Interviewer: The target is the putative type II restriction enzyme MjaVIP: MLHFGGFIMEINHISKILEKEREEYIRNKVEEYLKQGFSKDDAVNKANQSWRTYIGHRIQDVIYNLLKKFLKDSGLKVTTDKALNNRNLPEELDKVKRLIAINYGEYLFLPDADVIVYKVENNDIKIIAIISVKNSFRERRFETTYWKLKLKESPVTSHIKVFLATPDKDNEISYKCPNGKPKKMRIILEYELDGIYFLKEDFEETEKAKHFGKIVEDIIEISKKL

The starting minibinder is: SEEEKKIEELLKKAEELLKEAEELAKKGDYEEAIKELEEAVKLLEEALKIAKELGNEELIKLVEFLLKLVKLLIEEIKKKLEE

This is the structural model for those sequences.
């Protein structure tokens, strides 16, 4: 098994790599917008807006590729909500899609699950976990907790673990209030979710709040109990 | 495929070099650790070449990220060596 976790996941180098990518991305975009005739201030603002859209997808891709690689030898499979929205869905993924659907009376909806971990045993599919990926918490701060609560309401989906993975770039849940207490958002997210996995070093580790490098071991252990 | 198996072999060899580099860095043997990591870069660059020849986008993305990681580790150990 290929394992880079000793360096990546213990010291959160993923966040450092992404910051270097941001610097290059912004510089290139500013240059592009200046060539289009925008002022420097407008070019910088547009580049930053473009990065905020891009980084969410980039983080999801990184997490997807790492989990797929590191969970493979444990017999665990990984897909994404993007893959589940394709028109020509293979039978296996179609089953995954139906197994995570939430019932709203006469309608079925998929939770906002960025990365999905499942296993296949004797042609049966068991969903192990979903991972929501958030770069920041400016909008939809508690969407992940809502989906956890909805999945918990049905005996068919109540076993599914719901994790949050985040660099927490703006320190919205990793840093404490000036009085030393955890921020309200951190308290609620940590209470309701099955785990928070930080893509950075600077946070207080707890039973549920861990460095991202622990997520592979945790998922494997959970899969054994199912 | 045989090419995907070659990539997995290269990734496994790179992982072994990273484990050795970690042990060397713990002992304070930073120059030796850097040499091991530079060899891992060579193996990952070969893996990337094969992944590109295959057109396997997922393997390309994985190996490109691993290359960025190992190069970052080299930078960090070089900074410790200068201290």
């Amino acid at each position: 098994m290929l394992h880079f976790g000793g360096f990546i996941m213990e010291i959160n180098h993923i966040s450092k790599i992404l910051e270097k990518e941001r610097e290059e991305y912004i510089r290139n975009k500013v240059e592009e917008y200046l060539k289009q005739g925008f002022s420097k201030d407008d070019a910088v603002n547009k580049a930053n807006q473009s990065w905020r859209t891009y980084i969410g997808h980039r983080i999801q891709d990184v997490i997807y590729n790492l989990l797929k690689k590191f969970l493979k030898d444990s017999g665990l499979k990984v897909t994404t909500d993007k893959a589940l929205n394709n028109r020509n869905l293979p039978e296996e993924l179609d089953k995954v899609k139906r197994l995570i659907a939430i019932n709203y009376g006469e309608y079925l909806f998929l939770p906002d699950a960025d990365v999905i971990v499942y296993k296949v045993e004797n042609n049966d599919i068991k969903i192990i976990a979903i991972i929501s990926v958030k770069n920041s918490f400016r909008e939809r701060r508690f969407e992940t907790t809502y989906w956890k609560l909805k999945l918990k309401e049905s005996p068919v989906t109540s076993h599914i673990k719901v994790f949050l993975a985040t660099p927490d770039k703006d320190n919205e849940i990793s840093y404490k209030c000036p009085n030393g207490k955890p921020k309200k958002m951190r308290i609620i997210l940590e209470y309701e979710l099955d785990g928070i996995y930080f893509l950075k070093e600077d946070f207080e580790e707890t039973e549920k709040a861990k460095h991202f490098g622990k997520i592979v071991e945790d998922i494997i252990e959970i899969s054994k109990k199912l | 495929s045989e090419e995907e198996k070659k990539i997995e072999e290269l990734l496994k060899k790179a992982e072994e070099l990273l484990k050795e580099a970690e042990e060397l860095a713990k002992k304070g043997d930073y120059e030796e650790a850097i040499k091991e990591l530079e060899e891992a870069v060579k193996l990952l660059e070969e893996a990337l070449k094969i992944a590109k020849e295959l057109g396997n986008e997922e393997l390309i993305k994985l190996v490109e990220f691993l290359l960025k990681l190992v190069k970052l580790l080299i930078e960090e150990i070089k900074k410790k060596l200068e201290e």

Designer: Every structure and outcome here is a prediction, with no binding measurements behind it.

Interviewer: The first trial is E58L. What does the binder's Glu58 do?

Designer: It hydrogen-bonds to target Tyr64 and forms a salt bridge with Lys68. With leucine, the design ranks far lower and has no reliable placement, probably because leucine can make neither polar interaction.

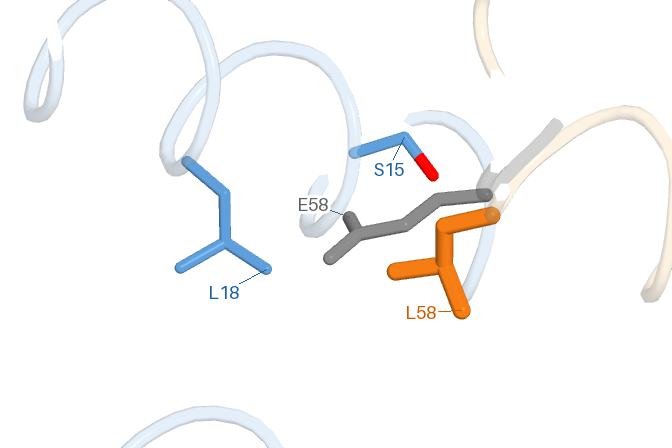
E58L near target Ser15 and Leu18, with the old binder overlaid on the new pose (old side chain gray, new orange, target blue). In every panel, a dashed line is a polar contact in that particular model; some don't hold up in repeat predictions, and the text doesn't count them.

Interviewer: What about L11M+V70L+L72Y?

Designer: Binder Leu11 touches target Leu2, Val70 has no steady partner, and Leu72 meets target His13, Lys16 and Ile17. The ranking hardly moves. Met11 and Leu70 reach target Phe4 and Phe7 respectively, but Tyr72 loses Lys16, so gains may offset losses.

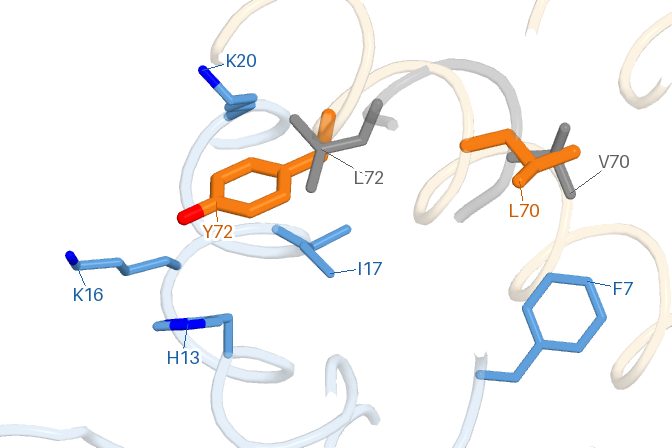
L72Y+V70L with target Phe7, His13 and Ile17.

Interviewer: And E58D+L66M+V70L+L72F?

Designer: Binder Leu66 rests on target Phe4, and the others start as described. Predicted binding is far stronger, making this the parent sequence. Met66 and Leu70 both meet target Phe7, Asp58 retains the polar links, and Phe72 keeps leucine's partners. Burying Phe7 plausibly helps, though no mutation is isolated.

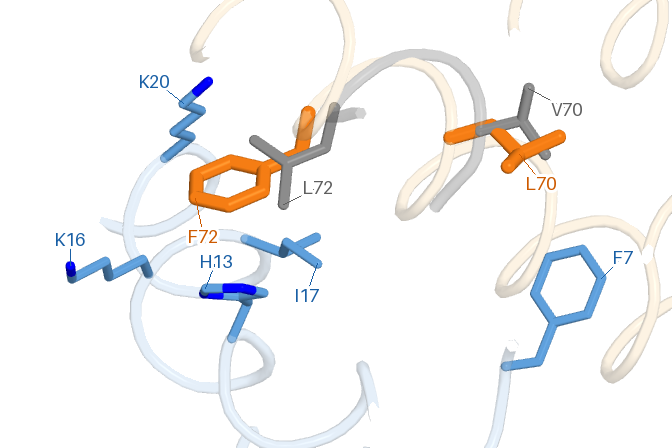
L72F+V70L with target Phe7, His13, Lys16 and Ile17.

Interviewer: How does E15D+K19Y+F65W+M66L fare?

Designer: Binder Glu15, Lys19 and Met66 touch the target's His3 to Phe7 stretch, while Phe65 meets target Ile11, Ile14 and Val62. It ranks about level, so the parent sequence stays. Asp15 hydrogen-bonds to the target backbone from Phe4 to Phe7 and Trp65 adds target Ile17, but Tyr19 loses contact, perhaps cancelling any benefit.

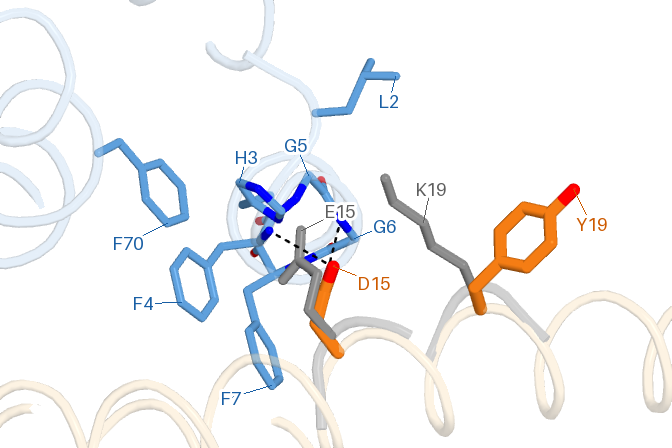
E15D+K19Y with target Leu2 through Phe7.

Interviewer: What happens with E15D+F72Y?

Designer: Binder Glu15 hydrogen-bonds to target Phe7's backbone, and Phe72 lies against target His13, Lys16 and Ile17. The variant is predicted to bind far more weakly. Asp15 bonds to the backbone of target Phe4 and Gly5 instead, and Tyr72 adds target Lys20. These contacts don't readily explain so large a drop.

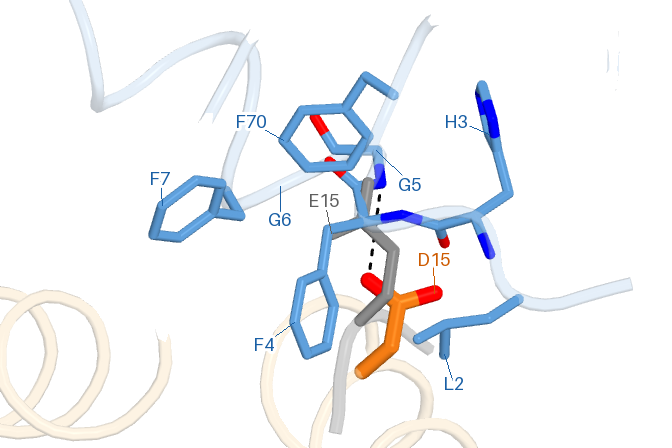
E15D with target His3, Phe4, Gly5 and Phe7.

Interviewer: And F72A alone?

Designer: That removes the ring lying on target His13, Lys16 and Ile17. The design ranks far lower, with no dependable pose. Alanine is probably too small to cover this helical surface.

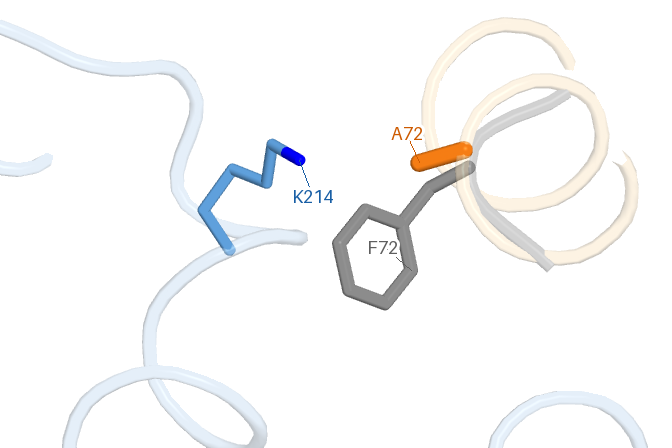
F72A near target Lys214, with the old binder overlaid on the new pose.

Interviewer: What does E15D+E22Q+F65W do?

Designer: Binder Glu22 sits near the similarly charged target Glu10, while Glu15 and Phe65 start as before. This ranks higher and becomes the parent sequence. Gln22 hydrogen-bonds to Glu10, Asp15 bonds to the backbone of target Gly6 and Phe7, and Trp65 trades target Ile11 for Ile17. Relieving charge repulsion may contribute.

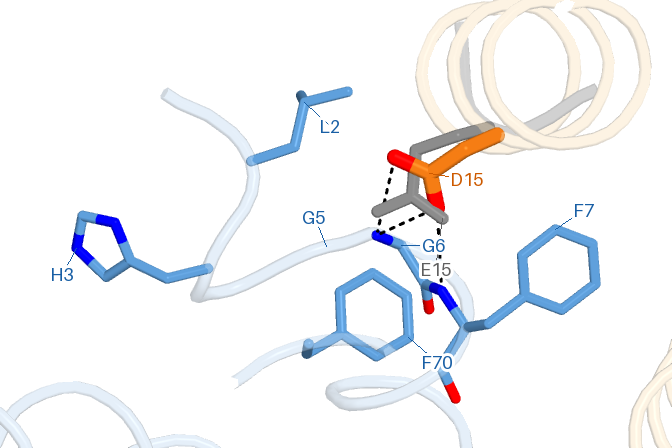
E15D with target Gly5, Gly6 and Phe7.

Interviewer: How about L11M+Q22E+M66L?

Designer: Binder Leu11 grazes target Lys69, Gln22 bonds to target Glu10, and Met66 touches target Phe7 and Phe70. Predicted binding is essentially unchanged, and nothing is kept. Glu22 restores the like-charge pairing and Leu66 loses Phe70, but Met11 reaches target Phe4, possibly compensating.

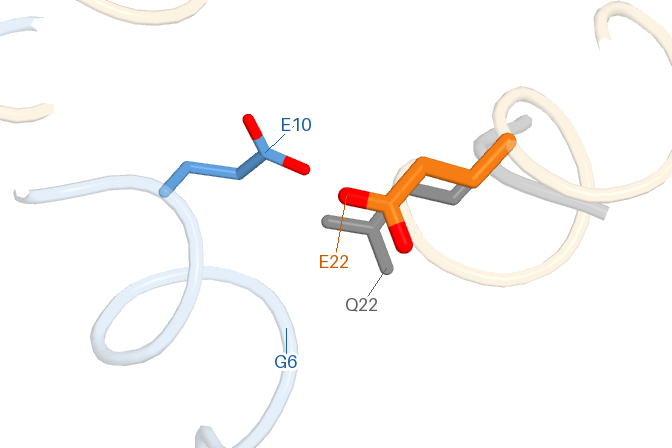
Q22E with target Gly6 and Glu10.

Interviewer: And L11M+Q22E+F72Y?

Designer: Binder Leu11 and Gln22 start the same way, and Phe72 spans target His13, Lys16, Ile17 and Lys20. This one ranks slightly lower. Tyr72 keeps those partners and Met11 touches target Lys69, while Glu22 again faces target Glu10, a possible source of the small cost.

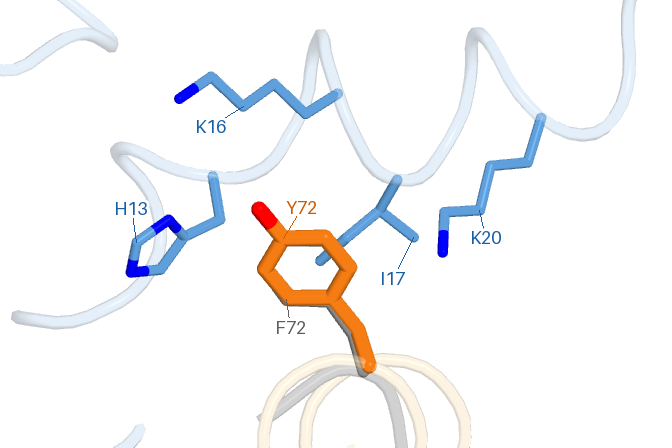
F72Y with target His13, Lys16, Ile17 and Lys20.

Interviewer: What comes of E4D+K12E+K19M?

Designer: Of these binder residues, only Lys19 has a steady partner, target Gly6. The ranking stays about the same, so the parent sequence stands. Met19 just brushes Gly6 and the others remain unengaged, suggesting these positions contribute little in this pose.

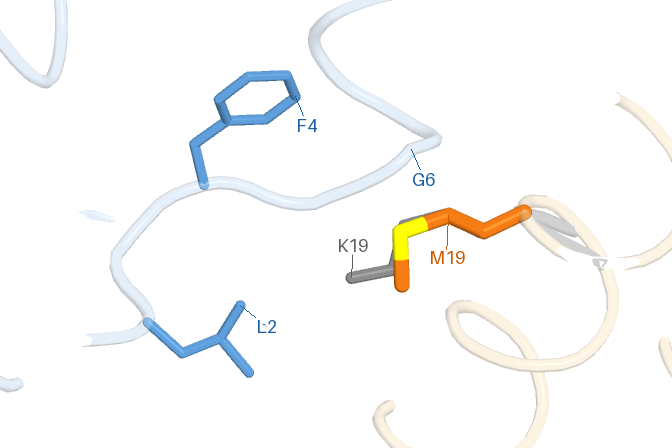
K19M with target Leu2, Phe4 and Gly6.

Interviewer: What about W65F+F72Y?

Designer: Binder Trp65 contacts target Ile14, Ile17 and Val62, and Phe72 lies along the target helix from His13 to Lys20. The design is predicted to bind more tightly and becomes the parent sequence. Phe65 adds target Leu18 and Leu66, Tyr72 narrows to His13 and Ile17, and binder Lys12 gains a salt bridge to target Asp73. The smaller ring at 65 may fit the hydrophobic patch better here, but the mutations arrive together.

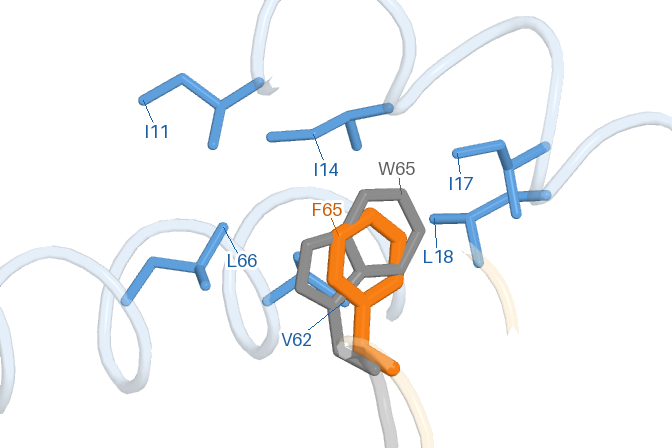
W65F with target Ile14, Ile17, Leu18, Val62 and Leu66.

Interviewer: How does L18S+M66Y+Y72Q do?

Designer: Binder Leu18 and Met66 both touch target Phe7, and Tyr72 covers target His13 and Ile17. Predicted binding is far weaker, and the binder has no trustworthy placement. Lost hydrophobic packing or crowding around Phe7 could be responsible.

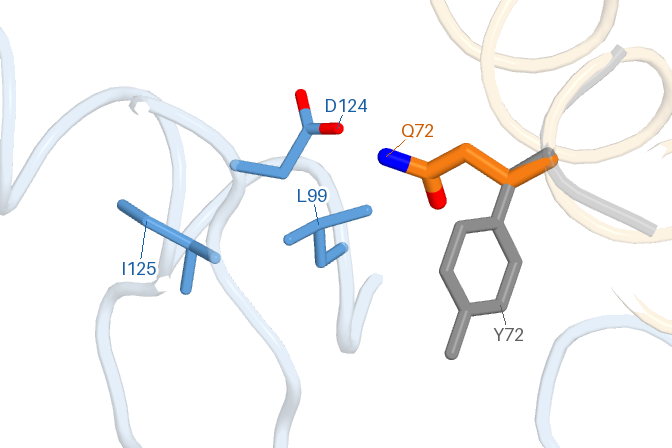
Y72Q near target Leu99, Asp124 and Ile125, with the old binder overlaid on the new pose.

Interviewer: And D15H?

Designer: Binder Asp15 hydrogen-bonds along the target backbone from Phe4 to Phe7. Histidine ranks far lower, leaving the pose uncertain. A carboxylate probably suits the exposed amide groups where the target helix begins, and a bulky, mostly neutral ring would replace it poorly.

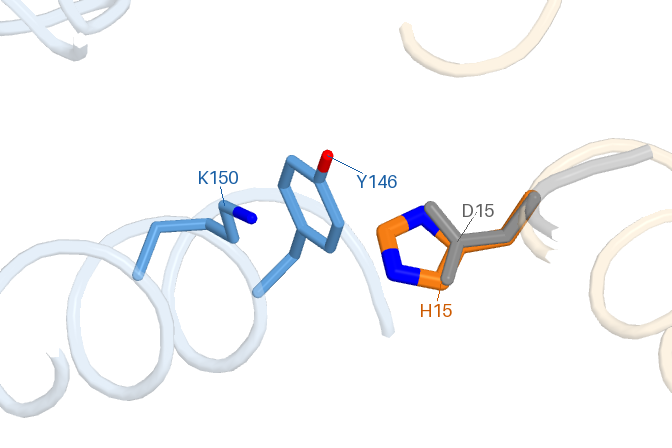
D15H near target Tyr146 and Lys150, with the old binder overlaid on the new pose.

Interviewer: What does L11M+Q22E+M66L do on this parent sequence?

Designer: Binder Leu11 touches target Phe4, Gln22 bonds to target Gly6 and Glu10, and Met66 meets target Phe7. The ranking is about even, and the mutations are not kept. Glu22 loses those hydrogen bonds, Leu66 holds Phe7, and Met11 adds target Lys69, which may balance the loss.

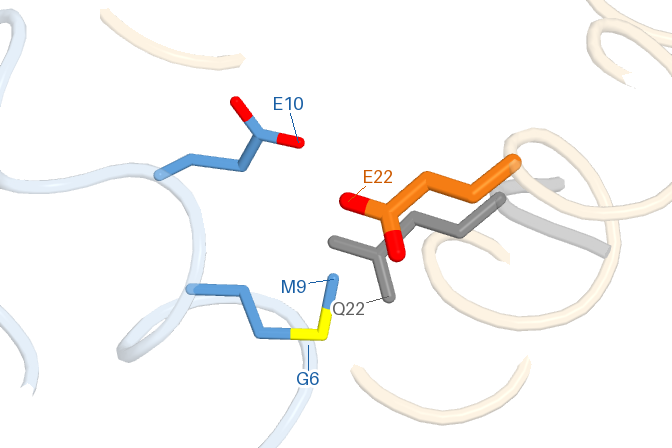
Q22E with target Gly6, Met9 and Glu10.

Interviewer: Which design ranks highest overall?

Designer: The one carrying E15D+E22Q+E58D+L66M+V70L+L72Y, which ranks far higher than the start and has a confidently predicted interface: SEEEKKIEELLKKADELLKEAQELAKKGDYEEAIKELEEAVKLLEEALKIAKELGNEDLIKLVEFMLKLLKYLIEEIKKKLEE

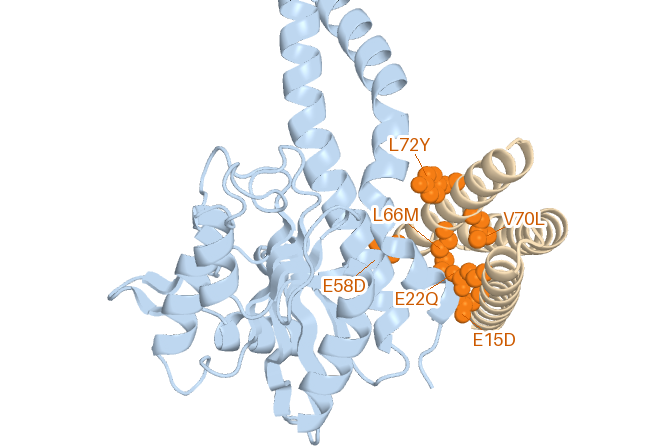
The final complex, with the target pale blue, the binder pale orange and side chains that differ from the start as orange spheres.

Interviewer: What does this target want from a binder?

Designer: The predictions favor hydrophobic side chains around target Phe7, supplied by binder Leu18, Met66, Leu69 and Leu70, with a carboxylate at 15 for the adjoining target backbone. They favor aromatics at binder 65, against target Ile14, Ile17 and Val62, and at binder 72, against target His13 and Ile17. Which ring does best depends on the accompanying mutations. An acidic residue at binder 58 suits target Lys68.

Near target Glu10, they lean toward neutral glutamine at binder 22. E22Q alone separates the top design from the low-ranking E15D+F72Y variant, although glutamate is tolerated alongside L11M+M66L. They disfavor leucine at 58, histidine at 15, alanine at 72, and the combination L18S+M66Y+Y72Q.